Mutating a minibinder against an FMN-binding protein

The target is the pyridoxamine 5'-phosphate oxidase-related FMN-binding protein from Chloroflexota.

Target sequence: MRYEDQRALRTLIDHNHTAALGTVTADGAPFVSYVLYAVERRAGYDPTFLLLLSRLSAHTGHLLADPRLSLLITAVPTSVADPQALARVTIQGEAVPIAREAPEYPAAKACYLHQLPGQEHLFALPDFTLFRVQLYEARYIGGFGRAFTLDTAKLAAVLTMNIAGPA

Starting minibinder: MIDFDELSPIEREAVEEAQQLLEHPNPSLSPAEIREGLRGELSVMLEVLEDASGKPASAASLEEIVDVVMRRAGRQ

Backbone model:
């Protein structure tokens, strides 16, 4: 991947905050829903995502029974863009709940709210669970048919690279 | 039976937010368990919204607000 491709992928992930979430139902079927996410960067760890999900919602029940997930993040379509040329990334991962009593919970909460401040009131609600998503593999489709497969190490390098100022 | 439009603005906001949680209800929960969870969520949500606004959200009882959410979710 060239620097321009890495920067474009980084921008897609850092500035979107919405994704289609794929989960596995009790019967092993695919299920897709819409979620918000934040990017968590901790010293000494690979980057992860954070999801804040209600126990009343189906995707939460799925993740508690089977932690495997996928996320599809897409660029915003323009009126003249070919729909199949739209920049996008599919990420495979696993969700682990962060207990409210865990020492890392306050920092994870702060990270989430820094990126999604409109969601602050949800942390007062009794049935919301904060999930950390470990990221295993990504398939990035960039502009002009560019396609890349990233393992955990390559994805982490993109998510932690120094981004130069405006071009 | 109280309608959505008869609720206060704070109560309507709480109903709309709670309704999003039930776009796809958790199939591991019975309707009774969904209702009980929803009661807990709305109770806290209304307190938070009242504190933020400085005004009470008292056009309806909690049970009436739960009923509004349950009826609107059942149409999905």
């Amino acid at each position: 991947m060239r620097y321009e491709d890495q920067r474009a992928l980084r921008t897609l992930i850092d500035h979107n905050h919405t994704a289609a979430l794929g989960t596995v139902t009790a019967d092993g079927a695919p299920f897709v829903s819409y979620v918000l996410y934040a990017v968590e960067r901790r010293a000494g760890y690979d980057p992860t995502f954070l999801l804040l999900l209600s126990r009343l919602s189906a995707h939460t029940g799925h993740l508690l029974a089977d932690p495997r997930l996928s996320l599809l993040i897409t660029a915003v379509p323009t009126s003249v863009a070919d729909p199949q040329a739209l920049a996008r990334v599919t990420i495979q991962g696993e969700a682990v709940p962060i207990a409210r009593e865990a020492p890392e919970y306050p920092a994870a909460k702060a990270c989430y709210l820094h990126q999604l401040p409109g969601q602050e009131h949800l942390f007062a609600l009794p049935d919301f669970t904060l999930f950390r998503v470990q990221l295993y593999e990504a398939r990035y489709i960039g502009g002009f048919g560019r396609a890349f497969t990233l393992d955990t190490a390559k994805l982490a390098a993109v998510l932690t690279m120094n981004i130069a100022g405006p071009a | 039976m109280i309608d959505f439009d008869e609720l206060s603005p704070i109560e309507r906001e709480a109903v709309e937010e709670a309704q999003q949680l039930l776009e796809h209800p958790n199939p591991s929960l019975s309707p009774a368990e969904i209702r009980e969870g929803l009661r807990g969520e709305l109770s806290v949500m209304l307190e938070v919204l009242e504190d933020a606004s400085g005004k009470p959200a008292s056009a309806a009882s909690l049970e009436e607000i739960v009923d509004v959410v349950m009826r609107r979710a059942g149409r999905q």

All structures and binding outcomes here are computed predictions, not measurements.

1. Problem: Does L21->R + G37->R + M45->Q leave binding unchanged? Solution: No, predicted binding goes up, and this becomes the running best. In the binder's first helix, R21 keeps leucine's contacts with target S54, S57 and F128 but loses L56. In the second helix, R37 reaches target L56 and forms a salt bridge with D127, both of which glycine only grazed. Q45 rests on target L125 as methionine did, while binder E41 loses a hydrogen bond to the D127 backbone. The new charge pair may help, but its effect is not isolated.

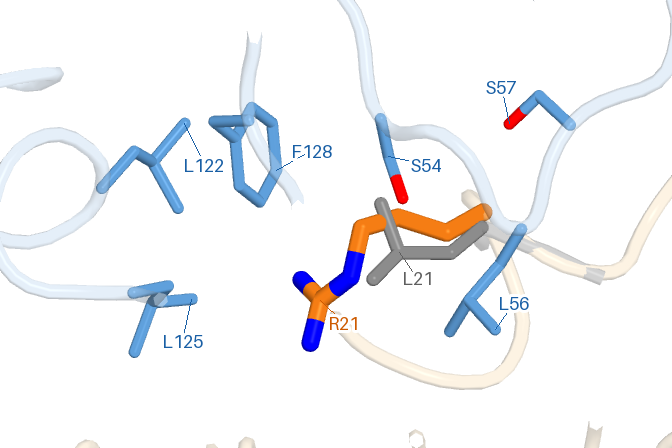
L21->R, with the old side chain gray, the new one orange, and target residues including S54, S57 and F128 blue. Only one of the repeated predictions is pictured each time, with dashes for its possible hydrogen bonds; the discussion ignores those that don't recur across predictions.

2. Problem: Should R37->A + E41->F be considered a downgrade from the running best? Solution: Yes, a predicted downgrade. Alanine still touches target L56 but cannot pair with D127. In the second helix, F41 trades glutamate's contact with target P126 for L125, and binder E17 and V44 lose target H121 and A124, respectively. Removing an acid near D127 apparently fails to offset these losses.

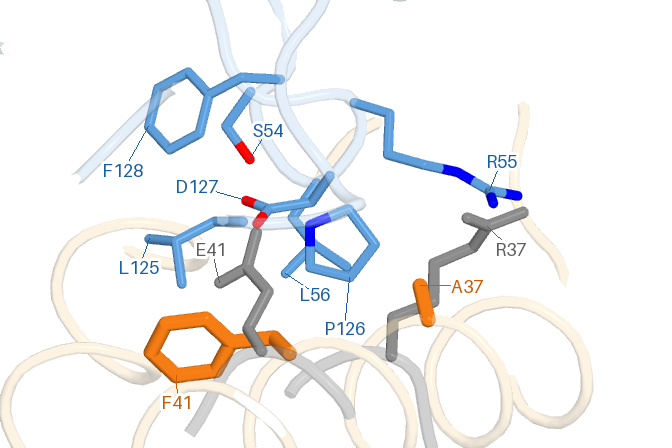
R37->A + E41->F beside target L56, L125 and D127.

3. Problem: If you try R21->F + N26->D + Q45->Y, what do you anticipate? Solution: A large predicted decline. The variant cannot be placed reliably, so its contacts are unknown. In the running best, R21 lies against target S54 and F128, Q45 meets target L125, and the binder's loop residue N26 hydrogen-bonds to the target backbone at R55 and L56. Aspartate lacks asparagine's side-chain donor, which is one possible cause.

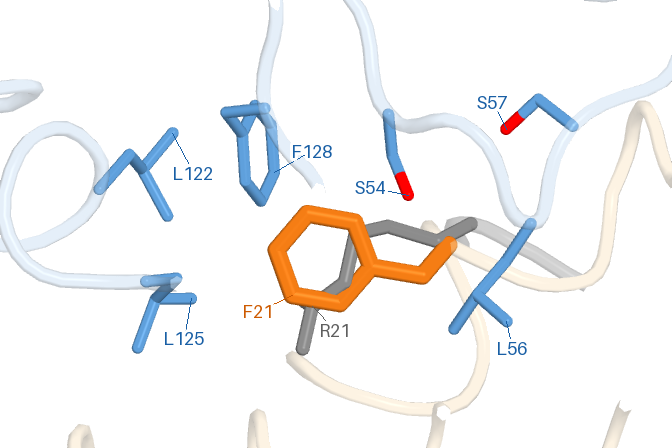
R21->F laid onto the earlier pose, near target S54, L56 and F128.

4. Problem: Does L38->R + E41->D leave binding unchanged? Solution: No, predicted binding goes down sharply, and no dependable binding mode emerges. Binder L38 only brushed target L56, and E41 lay against target P126. Arginine may disturb the second helix's hydrophobic packing, while aspartate retains a negative charge where target D127 is close.

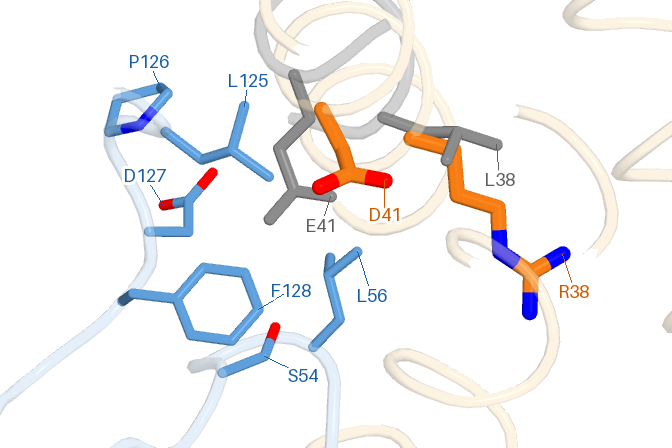
L38->R + E41->D laid onto the earlier pose, near target L56, P126 and D127.

5. Problem: We would like to know whether N26->E + L38->Q + V48->L is a downgrade. Solution: Yes, a large predicted downgrade, with the binder's placement uncertain. Glutamate removes the amide that bonded to the backbone of target R55. That may matter, but the other mutations alter second-helix residues beside target L56 and H121, so the blame cannot be assigned.

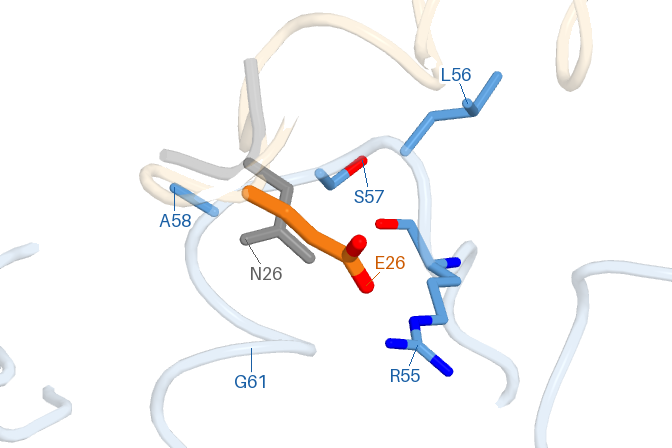
N26->E laid onto the earlier pose, near target R55, L56 and S57.

6. Problem: What would you expect from R21->S + L29->E? Solution: A steep decline in predicted binding, with no trustworthy complex to inspect. Serine is probably too short to cover target S54 and F128 as arginine did. In the binder's loop, glutamate puts a charge where leucine made a nonpolar contact with target L56.

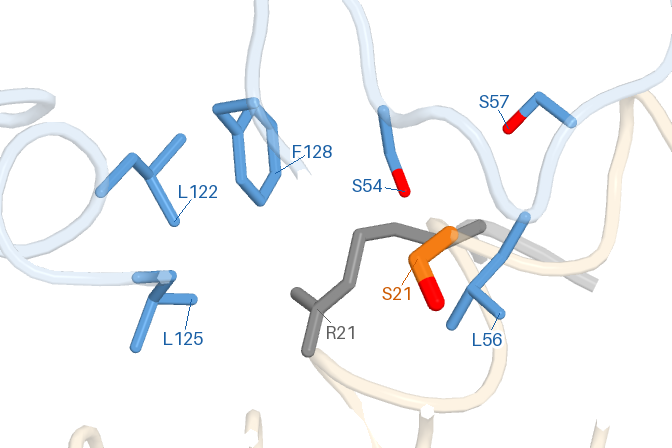
R21->S laid onto the earlier pose, near target S54, S57 and F128.

7. Problem: Does binding stay the same with I34->F + R37->L + E41->Y? Solution: No, predicted binding goes down. The second helix adds packing: F34 sits more fully on target L56, L37 reaches target R55, and Y41 meets target L125 and D127 in place of P126. However, the salt bridge disappears, binder E17 loses target H121, and binder L29 loses target L56. This trial alone cannot say which mutation is costly.

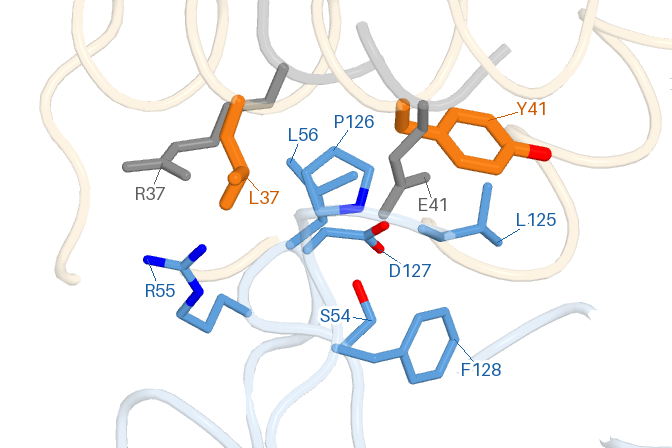
R37->L + E41->Y beside target R55, L56, L125 and D127.

8. Problem: Is L22->V + E41->H a downgrade from the running best? Solution: No, a predicted upgrade, and both mutations carry forward. V22, in the first helix, keeps leucine's contact with target L56. H41 leaves target P126 for L125 and D127, hydrogen-bonding to the latter. Replacing a repelling acid with a bonding partner plausibly helps, though V22 may contribute. Binder R21, I34 and L38 also close on target L56 as binder L29 leaves it, and binder E17 loses target H121.

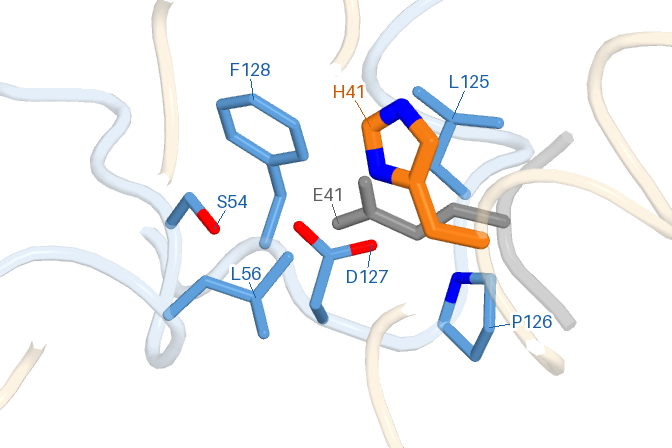
E41->H beside target L125, P126 and D127.

9. Problem: If you try I34->Y alone, what outcome do you anticipate? Solution: A large predicted decline. Isoleucine in the second helix rested against target L56, whereas the tyrosine variant has no reliable placement. A bulky ring with a polar tip may not fit this hydrophobic cluster.

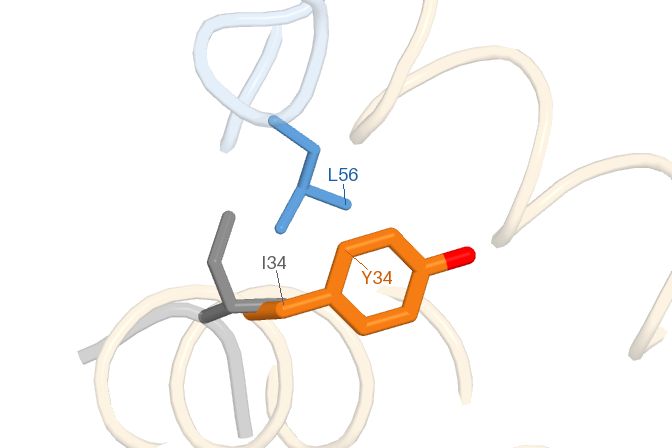
I34->Y laid onto the earlier pose, near target L56.

10. Problem: Does R37->L leave binding unchanged? Solution: No, predicted binding goes up, and L37 joins the running best. By now R37 has lost its salt bridge and lies only against target L56. Leucine keeps that contact and adds target R55, probably suiting a site where the charge has no partner. This mutation also appeared in trial 7, so a losing combination need not condemn each member.

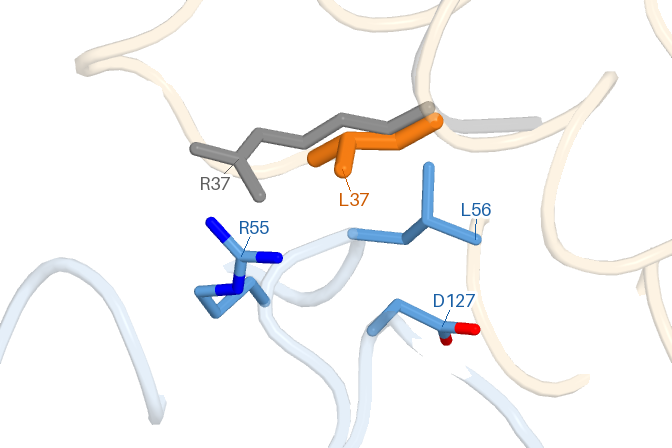
R37->L beside target R55, L56 and D127.

11. Problem: Should we count R21->K + P27->A + I34->M as a downgrade? Solution: No, the prediction is essentially a lateral move, and the running best stays. Lysine, also long and positive, reproduces arginine's contacts with target S54, L56, S57 and F128. In the loop, A27 gives up proline's contact with target A58, and M34 only skims target L56. These losses seem tolerable in this combination.

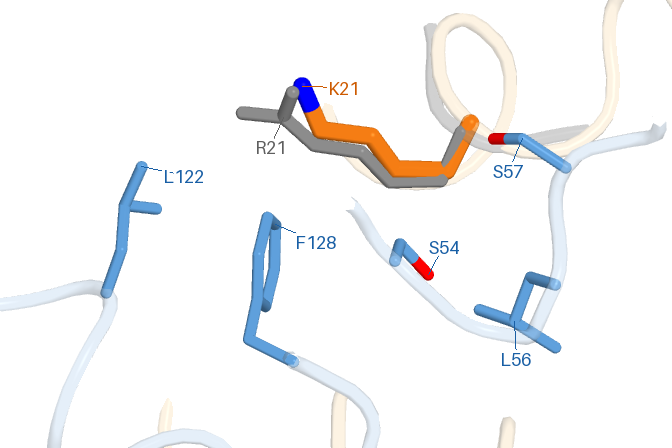
R21->K beside target S54, L56, S57 and F128.

12. Problem: What do you anticipate from N26->F? Solution: A large decline in predicted binding. Asparagine hydrogen-bonded to the backbone of target R55 and L56 and nestled against L56 and S57. Phenylalanine loses all of this and lies on target F31, while binder R21 loses target S54 and its bonds to S57. The small amide appears to hold the binder's loop in register.

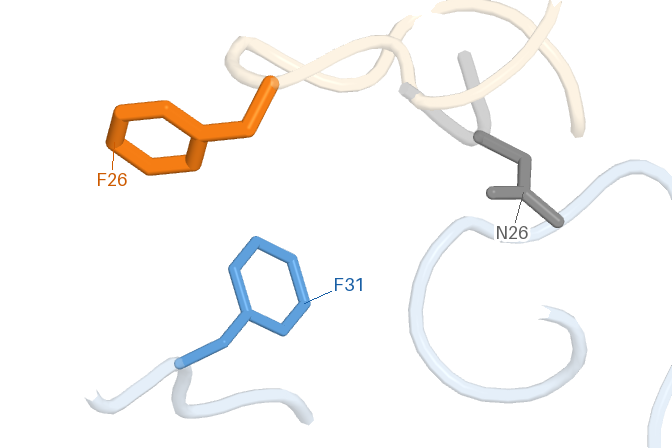
N26->F near target F31, with the old binder laid onto the new pose.

13. Problem: Is binding unaffected by V22->Y + H41->K? Solution: No, predicted binding goes down. K41 retains histidine's packing on target L56 and D127 and turns the hydrogen bond into a salt bridge, but Y22 scarcely meets L56, where valine sat well. Binder Q45 gains target L125, and binder V44 loses target A124. Either mutation could be responsible, and a new salt bridge evidently guarantees nothing.

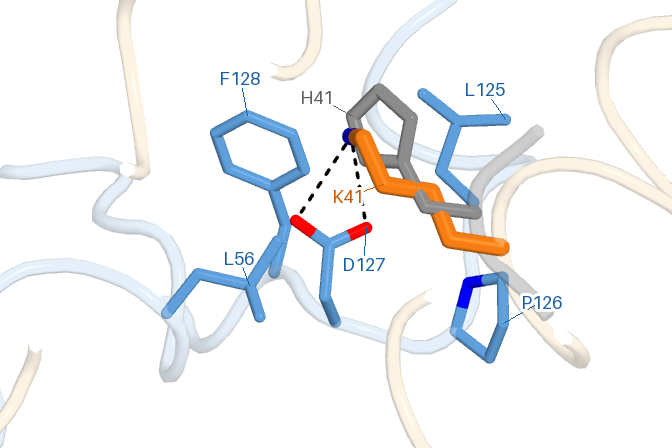
H41->K beside target L56, L125 and D127.

14. Problem: We would like to know whether H41->L counts as a downgrade. Solution: Yes, a large predicted downgrade. Leucine shifts from target L56 to L125 and still touches D127, but cannot hydrogen-bond to it. Binder L37 loses target R55, and a new salt bridge from binder R21 to D127 does not compensate. Covering a carboxylate with a nonpolar side chain may be the cost.

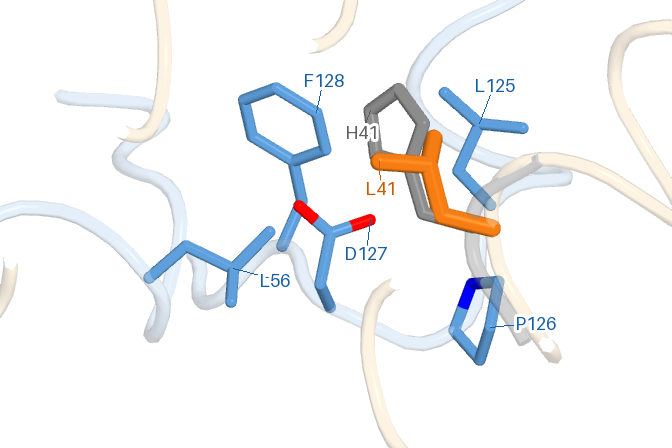
H41->L beside target L56, L125 and D127.

15. Problem: If you put N26->H into the binder, what do you expect? Solution: A steep predicted decline. Histidine still bonds to the backbone of target R55 and L56 but loses S57. Its neighbors rearrange: binder E23 gains target L56 and A58, and binder P27 gains target H62, while binder H24 loses target F31 and A58, and binder R21 loses target S54. Asparagine's shape therefore seems to matter along with its hydrogen bonding.

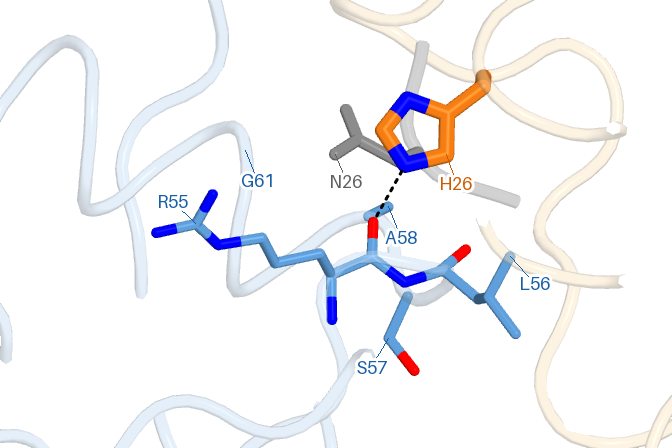
N26->H beside target R55, L56, S57 and A58.

16. Problem: Does I34->V + H41->Y + V44->A leave binding unchanged? Solution: No, predicted binding falls a long way. The shorter V34 hardly reaches target L56, and Y41 rests on target L125 without histidine's bond to D127. Further along the second helix, valine covered target A124, L125 and P126, whereas A44 only grazes L125. All three losses may contribute.

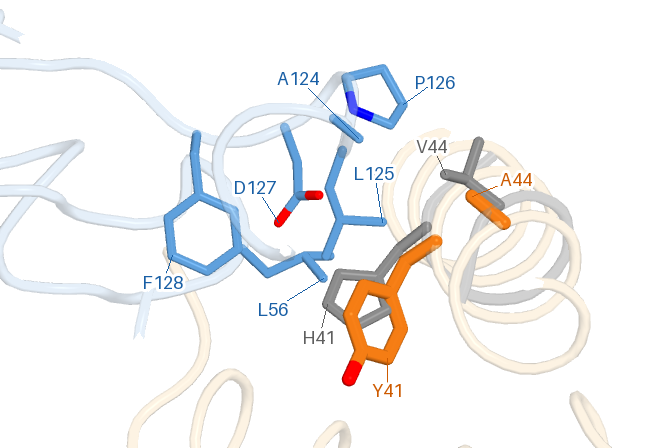
H41->Y + V44->A beside target A124, L125, P126 and D127.

17. Problem: Should V48->N be considered a downgrade? Solution: No, it is predicted to be essentially a lateral move, and it is not kept. Valine, in the second helix, made only glancing contact with target H121, and asparagine is similarly loose against target H121, A124 and L125. The position probably lies at the rim, where polarity matters little.

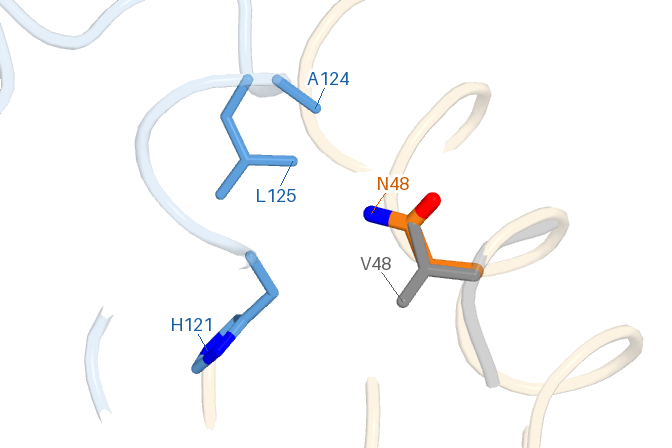
V48->N beside target H121, A124 and L125.

18. Problem: What outcome would you anticipate for R21->E + L29->P + V44->I? Solution: A large predicted decline, with no well-defined complex. Glutamate reverses the charge beside target F128 and might be repelled by D127. Proline may constrain the binder's loop where leucine brushed target R55, and isoleucine adds bulk where valine met target A124 through P126. Without new contacts to inspect, these remain guesses.

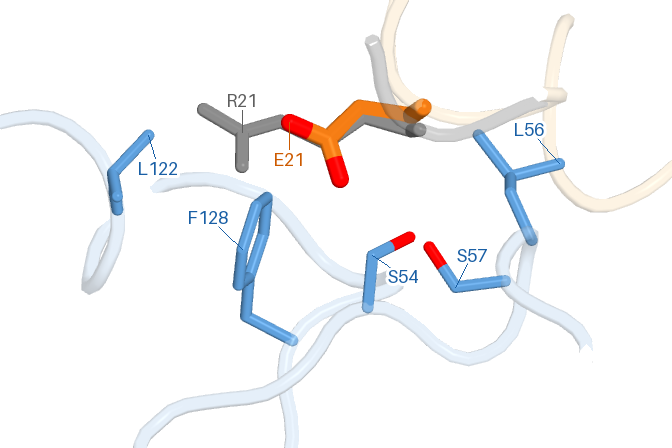
R21->E laid onto the earlier pose, near target S54, L56 and F128.

The overall best comes from trial 10 and carries L21->R + L22->V + G37->L + E41->H + M45->Q. It is predicted to bind far better than the start, through a confidently modelled interface.

Final sequence: MIDFDELSPIEREAVEEAQQRVEHPNPSLSPAEIRELLRGHLSVQLEVLEDASGKPASAASLEEIVDVVMRRAGRQ

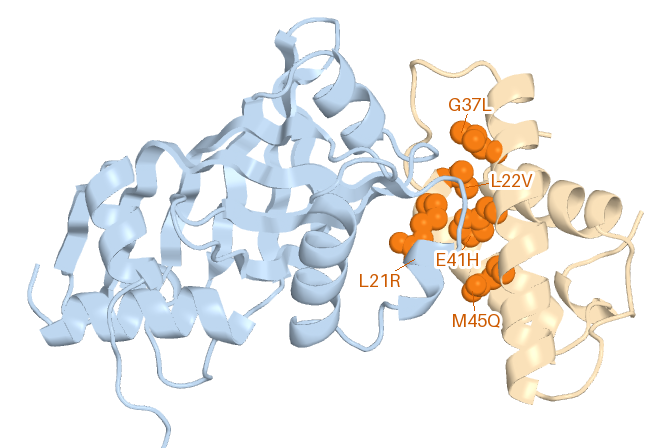
The final complex, with the target pale blue, the binder pale orange, and side chains that differ from the start as orange spheres.

What, then, does this target want? The predictions favor a nonpolar cradle around target L56, built from binder V22, I34, L37 and L38 and flanked by R21 and H41. Leucine is preferred at 37 over an arginine with no charge partner. Position 21 appears to suit a long, positive side chain, arginine or probably lysine, lying across target S54 and F128.

They also favor hydrogen bonds along the target loop from R55 to A58, supplied by binder N26 and the backbone of binder R21 and H24. Near target D127, the favored residue at binder position 41 is histidine, which both packs and hydrogen-bonds. Binder V44 covers target A124 through P126, although it is never tested alone.

The predictions argue against replacing binder N26, placing tyrosine at 34 or placing leucine at 41. Less certainly, since the evidence comes from combined mutations, they disfavor acids at 21 or 41, aromatic replacements for R21 or H41, and very small residues at 21 or 44. Position 48, and perhaps 27, leaves more room for change.